Researcher: The target is 5-formyltetrahydrofolate cyclo-ligase from Pezizomycotina, possibly one domain of it: MPTGEVDTTAIVQDAFGQGKRVFIPFTHKAMPAPTQGEDQKPSVMDMVSLDSPEDYQGLKRNSWGIPTPTKKSLETRENCIDELRAGKAGLDLIVMPGVAFDGGGRRLGHGKGYYDYFLRRYSEEAGGKVPFTVGVALKDQFLDPPANVPVGDKDWPLDVIIVGDGSVVRR

The starting design is a 74-residue minibinder: MSENRIALPSRSPSGELFEVRVFGDPDEEEYEIVREAVEEVLNKNRDLSSREYRLEVLRELIKRLDRRVIGVSI

Here is the predicted structure of the unmutated complex.
């Protein structure tokens, strides 16, 4: 039975086939920050490199079903934040398949806080820049907006969302 | 900009509509690339399911945006 979900394996395979470098999320316990007085998140999301589509397909899934590199393999993987700190290019594009969106293009649901915090950290290291962002959704993953979503909410909306079976929405 | 820019909707063989929605504030070049990617997929493929359409548009966007380092958030 088709699920309607876009297969992340296909996305990874295509990107490698186009000669791209590919990074995926890796969530881990953050070390205490050097600064004092702020709540320190027990977990943070980073983005780490894949070697190949086969590397991705061979990853074990965690309790949430997310392909997860082993801690040992991280010794050989690139981390995009570390690359930014080293003066290298960062992520040019982030693809977000299979997530829910509201009518303003904001991402909803699990992992939103990790993603928003990752973009903040990324922006701090990249001189205020963030990657181009593309979401992939079915139309039933767009929730009716709350009638009074505040004007000027400063979430990180995606640049583009590709919608199947979708209605047309003007922003 | 106060108005959304919507790539043209199209219809699958099952009668489903699909679209690309633009929510950020891309410059004119970025918007044109998105529009061209959608049009290319629609011109090449008339029998795409919703899943196939979304993957093909994404593939074409990655190609035309010419981005080298791609994050895939799961």
């Amino acid at each position: 039975m088709p699920t309607g979900e876009v297969d992340t394996t296909a996305i990874v395979q295509d990107a490698f086939g186009q000669g791209k470098r590919v990074f995926i999320p890796f969530t881990h316990k953050a070390m205490p920050a050097p600064t004092q007085g702020e709540d320190q998140k027990p977990s943070v999301m980073d983005m780490v490199s894949l070697d190949s589509p086969e590397d991705y397909q061979g990853l074990k899934r965690n309790s949430w079903g997310i392909p997860t590199p082993t801690k040992k393999s991280l010794e050989t993987r690139e981390n995009c934040i570390d690359e930014l700190r080293a003066g290298k290019a960062g992520l040019d594009l982030i693809v977000m398949p299979g997530v829910a969106f509201d009518g303003g293009g904001r991402r909803l649901g699990h992992g939103k806080g990790y993603y928003d915090y990752f973009l903040r950290r990324y922006s701090e290291e990249a001189g205020g820049k963030v990657p181009f962002t593309v979401g992939v959704a079915l139309k039933d993953q767009f929730l009716d907006p709350p009638a009074n979503v505040p004007v000027g909410d400063k979430d990180w909306p995606l640049d583009v969302i590709i919608v199947g079976d979708g209605s047309v929405v003007r922003r | 900009m106060s108005e959304n820019r919507i790539a043209l909707p199209s219809r699958s063989p099952s009668g489903e509509l699909f679209e690309v929605r633009v929510f950020g504030d891309p410059d004119e070049e970025e918007y044109e690339i998105v529009r061209e990617a959608v049009e290319e997929v629609l011109n090449k493929n008339r029998d795409l399911s919703s899943r196939e359409y979304r993957l093909e548009v994404l593939r074409e966007l990655i190609k035309r945006l010419d981005r080298r380092v791609i994050g895939v958030s799961i």

What is the site like?

Modeller: The binder's first strand pairs with the target strand around Ile161 and Val163, while its second runs between the target strands carrying Phe23 and Leu93. Its second helix lies against target Ile11, Val95 and Ile162. All structures and effects on binding here are computed by a predictive model, not measured.

Researcher: What does G71A do in the binder's second strand?

Modeller: It is predicted to be harmless, with no clear gain. Alanine keeps glycine's backbone hydrogen bonds to target Leu93 and Val95 and adds contact with target Phe23, Met47, Leu91 and Ile94. A methyl group apparently fits, but the starting design remains the running best.

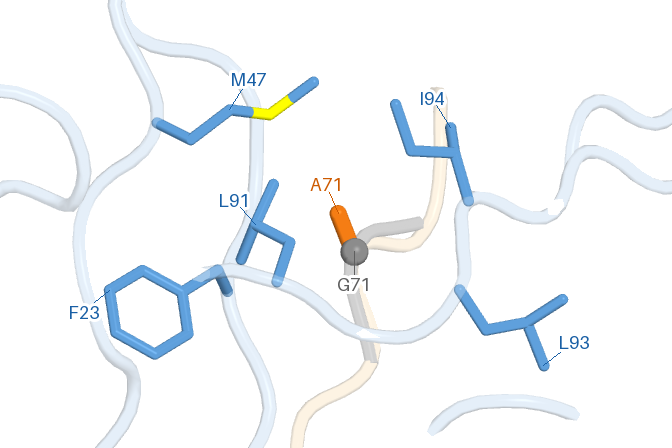
G71A beside target Phe23, Met47 and Ile94, with the old side chain gray, the new one orange and target residues blue. Each close-up shows one of several predicted models, with close polar atoms joined by dashes; some don't hold up in repeat predictions, and the text doesn't count them.

Researcher: And R21Q in the first strand, with E30Q in the first helix?

Modeller: Computed binding goes down. Binder Gln21 retains arginine's contacts with target Phe142 and Ile161 and adds Val163, while position 30 still meets target Phe132. Elsewhere, binder Ile62 loses target Leu93 and binder Ile74 loses target Tyr56. The local contacts don't explain the decline, and neither substitution is kept.

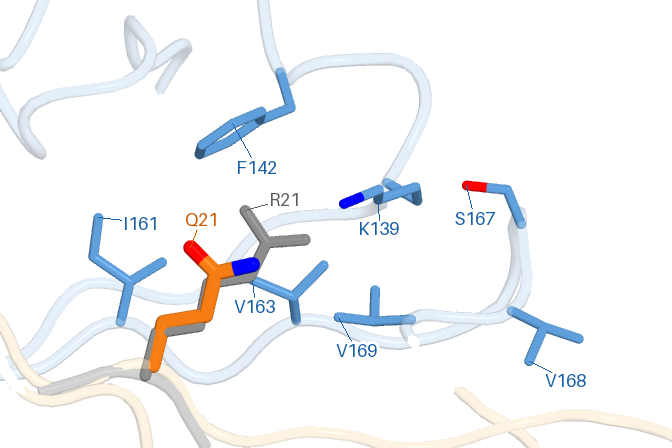
R21Q near target Phe142, Ile161 and Val163.

Researcher: How about I6L in a loop and L61D in the second helix?

Modeller: The pair is predicted to impair binding severely. Binder Ile6 has no stable target contact, and Leu61 only grazes target Val134 and Ile162. The variant cannot be placed reliably, so its contacts are unknown. Putting aspartate's charge in hydrophobic surroundings may disrupt the fold or interface, though the substitutions aren't separated.

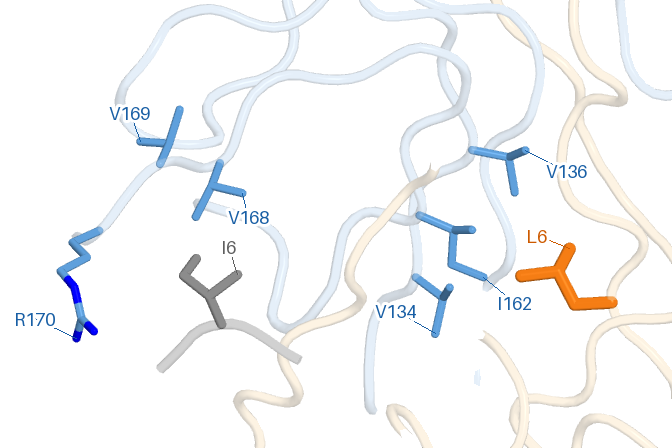
I6L laid onto the earlier design's pose, near target Val134, Val136 and Ile162.

Researcher: What about V22L in the first strand with R51S in the second helix?

Modeller: That design underperforms in silico. At binder position 22, a glancing contact with target Asp159 gives way to packing against Val160. Serine loses arginine's faint contacts with target Gly4, Glu5 and Val6, and binder Lys63 loses its hydrogen bond to target Gln18. These small shifts don't identify a cause.

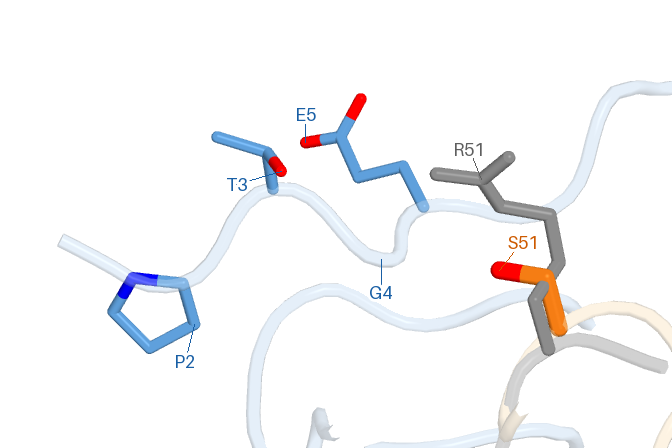
R51S near target Thr3, Gly4 and Glu5.

Researcher: And S50G with K63R, both in the second helix?

Modeller: Computed binding is essentially unchanged. Glycine only brushes target Gly164, where serine rests more closely, and arginine lies against target Gln18 without the earlier backbone hydrogen bond. New helix contacts with target Ile11 and Val136 may offset the losses. The starting design stays the running best.

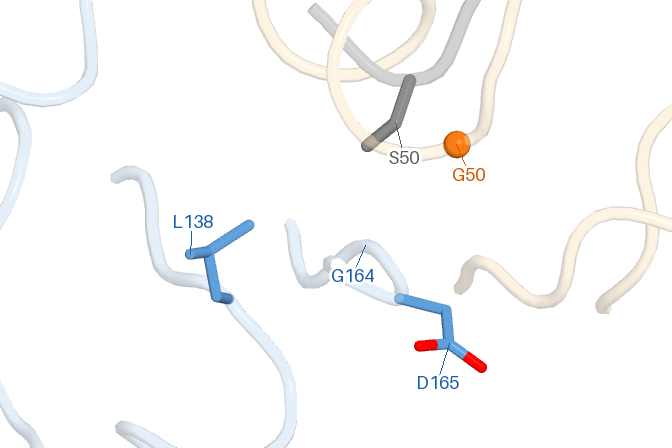
S50G beside target Leu138, Gly164 and Asp165.

Researcher: What happens with V57Y in that helix and R67Y in the following loop?

Modeller: The combination is computed to be strongly unfavorable. Beforehand, binder Val57 sits against target Ile162, and binder Arg67 against target Asp92 and Leu93. Afterwards, no dependable bound arrangement emerges. Tyrosine may be too bulky for valine's space, but either substitution could be responsible.

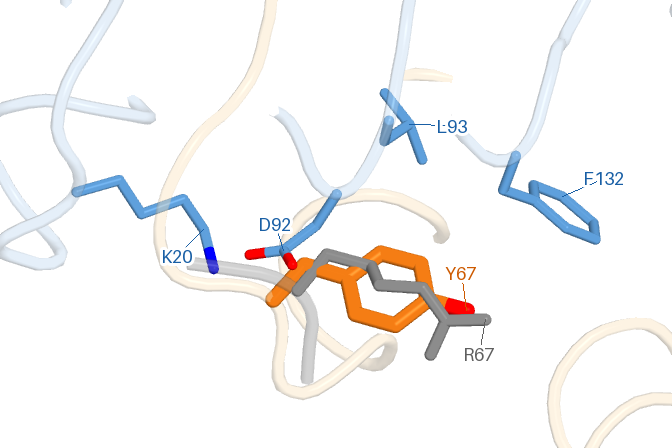
R67Y with target Lys20, Asp92, Leu93 and Phe132.

Researcher: What does R67F do alone?

Modeller: It is predicted to improve binding, and this design becomes the running best. Phenylalanine preserves the backbone hydrogen bond to target Lys20 and the contacts with Asp92 and Leu93, and also reaches target Phe132. An aromatic ring plausibly suits this hydrophobic patch better than a charged group. That casts suspicion on V57Y in the previous design, although the hydroxyl of binder Tyr67 could also matter.

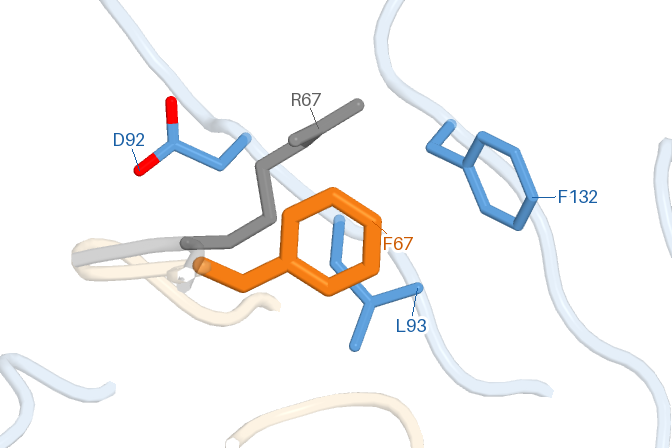
R67F beside target Asp92, Leu93 and Phe132.

Researcher: How does L17Y, just before the first strand, fare with Y53L in the second helix?

Modeller: Computed binding goes up sharply, and both join Phe67 in the running best. Binder Tyr17 keeps leucine's backbone pairing with target Asp165 and now lies against target Lys139, Val163 and Asp165. Binder Ser50 also gains a hydrogen bond to that aspartate's backbone. Position 53 has no consistent target contact either way, so the broad ring at 17 is the likelier contributor, though it isn't isolated.

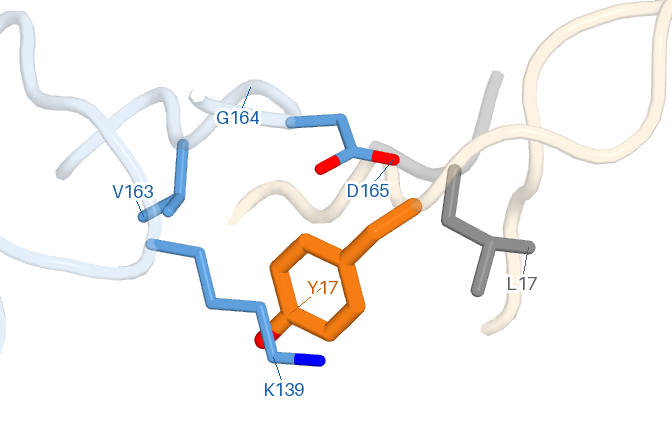
L17Y beside target Lys139, Val163 and Asp165.

Researcher: And I74Y, at the binder's C-terminus?

Modeller: It is computed to be neutral and isn't carried forward. Tyrosine trades isoleucine's contacts with target Pro25, Tyr56 and Pro67 for contact with Ile66, while binder Ser73 loses target Met96. The terminus seems to tolerate different packing arrangements.

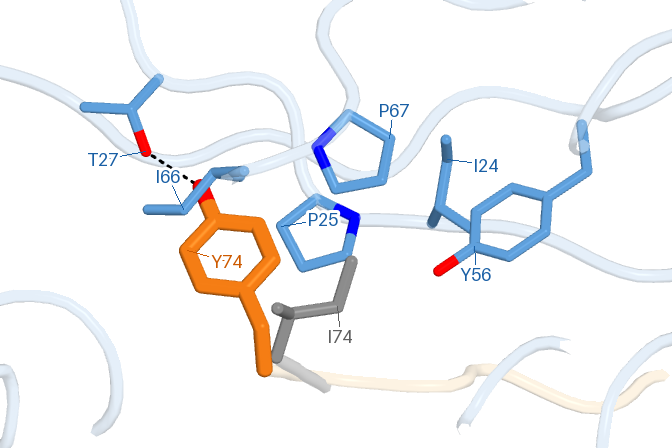
I74Y among target Pro25, Tyr56, Ile66 and Pro67.

Researcher: What if Y17L and F67R restore those starting residues?

Modeller: That is predicted to be very harmful. Binder Leu17 touches only target Lys139, losing Val163 and the pairing with Asp165, and binder Arg67 gives up target Phe132. Binder Leu53 is still present, so it cannot sustain the earlier gains alone. The running best keeps both aromatic rings.

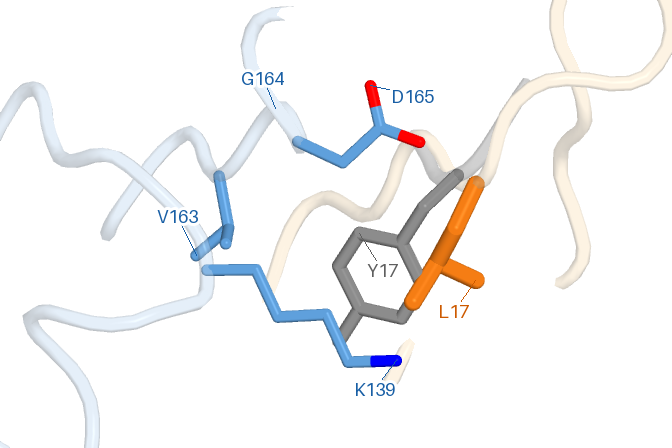
Y17L near target Lys139, Val163 and Asp165.

Researcher: What about I62L in the second helix with I70A in the second strand?

Modeller: Together they are predicted to impair binding. Both isoleucines nestle against target Lys20 and Leu93. Binder Leu62 retains that packing and adds a backbone hydrogen bond to the lysine. Binder Ala70 loses it, though it still pairs with target Arg21 and Phe23. Lost hydrophobic bulk at 70 is the more plausible cause.

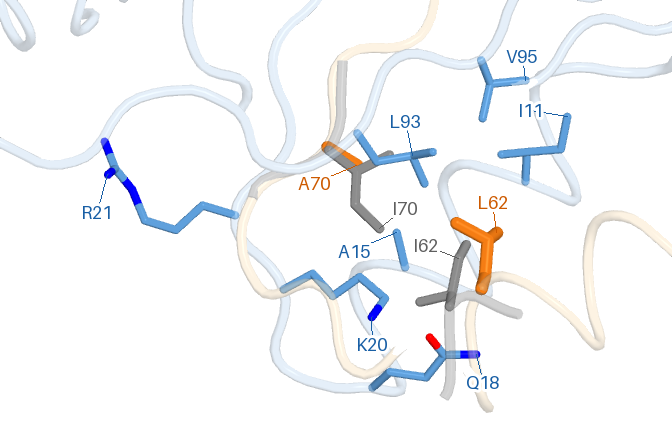
I70A and I62L near target Lys20, Arg21 and Leu93.

Researcher: And F23L with S73I, each just past a binder strand?

Modeller: This design outperforms the running best in silico and replaces it. Binder Leu23 exchanges phenylalanine's contacts with target Gly104 and Gly105 for Leu158 and Asp159, keeping Ile161. Where serine's packing is limited to target Met96, binder Ile73 also reaches target Met47, Ile94 and Tyr115, apparently filling a hydrophobic pocket. Both positions keep their backbone pairing, and binder Arg54 gains a salt bridge to target Asp7. Neither substitution can take sole credit.

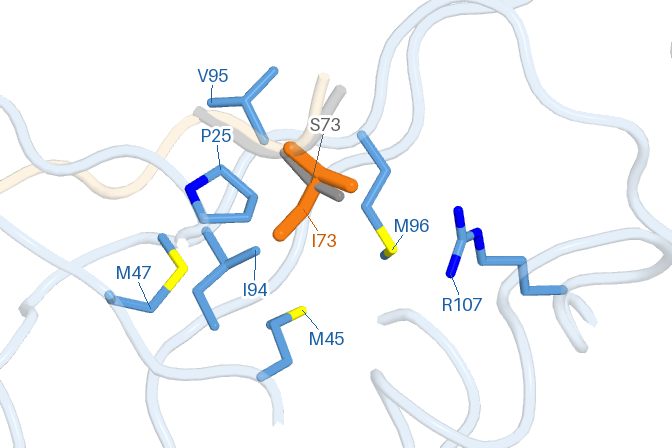
S73I among target Met47, Ile94 and Met96.

Researcher: What comes of R21Y with I74L?

Modeller: Computed binding holds about level, so the running best stands. Binder Tyr21 still meets target Phe142 and pairs with Ile161, while its packing shifts from Ile161 to Val163. Binder Leu74 keeps isoleucine's contacts and adds target Tyr56. A positive charge at 21 therefore seems dispensable here.

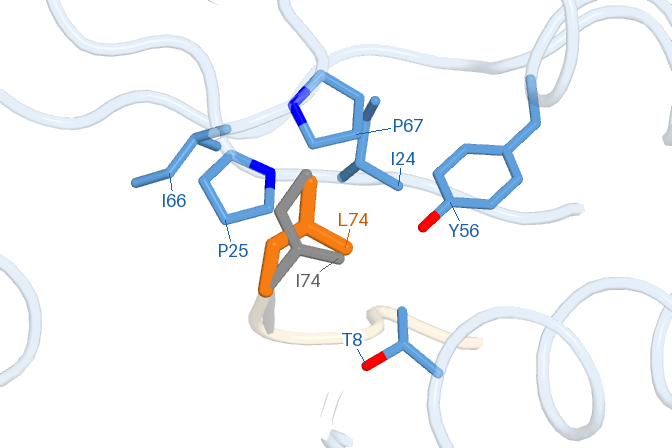
I74L among target Pro25, Tyr56, Ile66 and Pro67.

Researcher: How about R54L in the second helix and R68N just before the second strand?

Modeller: They are computed to be unfavorable. Binder Arg54 forms a salt bridge with target Asp7, hydrogen-bonds to the backbone of Ala137, and stretches along Val136, Leu138 and Ile162 through Gly164. Leucine retains only target Val136 and Ile162. Binder Asn68 preserves the backbone bonds to target Arg21 and Asp92 and adds a hydrogen bond to Lys20. Losing arginine's reach and polar tip at 54 probably explains the decline.

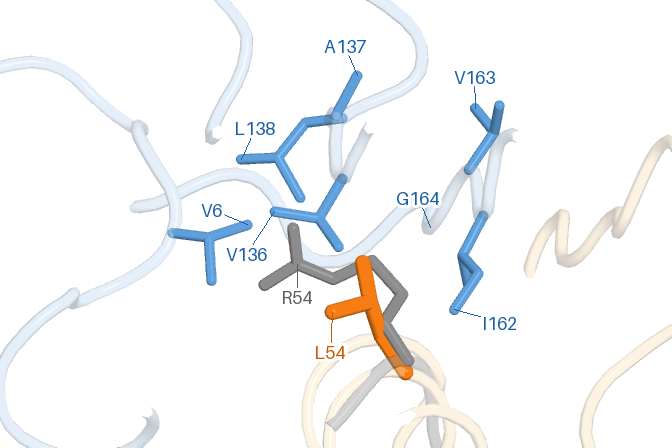
R54L near target Val136, Ala137, Leu138 and Ile162.

Researcher: And K63R with R68H?

Modeller: These are predicted to be harmless, without improving on the running best. Either residue at binder position 63 merely skims target Gln18, and binder His68 makes the same backbone bonds as arginine to target Arg21 and Asp92. Position 68 seems to work through its main chain, which supports suspecting R54L in the previous design.

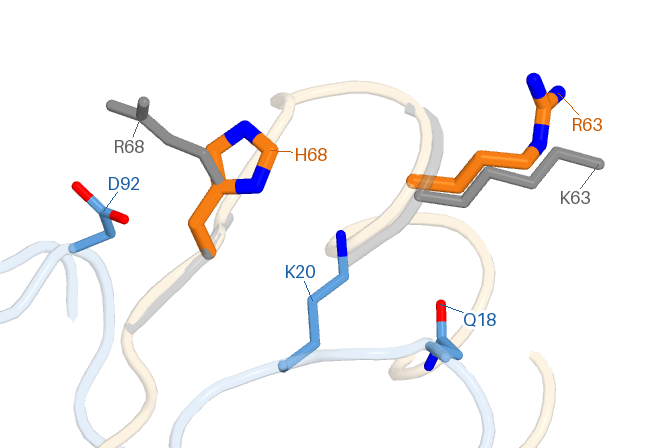
R68H and K63R near target Gln18, Lys20 and Asp92.

Researcher: Which design is best overall?

Modeller: The one carrying L17Y, F23L, Y53L, R67F and S73I. Its interface is confidently modelled, and it far outperforms the start in silico: MSENRIALPSRSPSGEYFEVRVLGDPDEEEYEIVREAVEEVLNKNRDLSSRELRLEVLRELIKRLDFRVIGVII

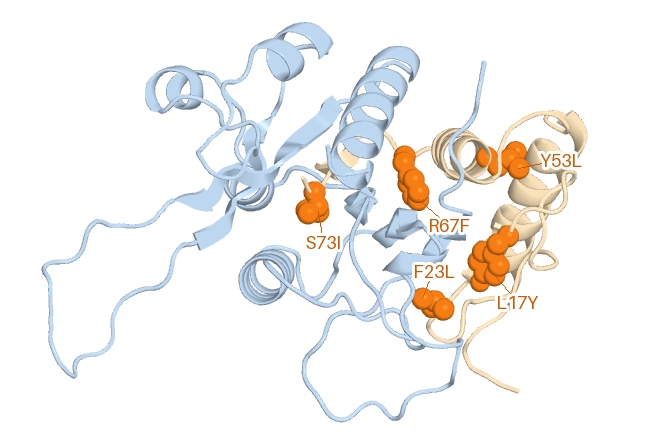
The final complex, with the target pale blue, the binder pale orange and side chains that differ from the start as orange spheres.

Researcher: What does this target want from a binder?

Modeller: The predictions favor backbone pairing along binder positions 17 to 23 and 68 to 73, reinforced by hydrophobic side chains. The clearest single preference is phenylalanine at 67, against target Phe132. Paired substitutions point to tyrosine at 17, leucine at 23 together with isoleucine at 73, isoleucine's bulk at 70, and arginine at 54 reaching target Asp7. Binder positions 63, 68 and 74 appear more tolerant, and 71 accepts alanine.

The predictions argue against removing the rings at 17 and 67 or shortening the side chains at 54 and 70. They also suggest avoiding a negative charge at 61 and a bulky ring at 57, though each of those appears only alongside another substitution.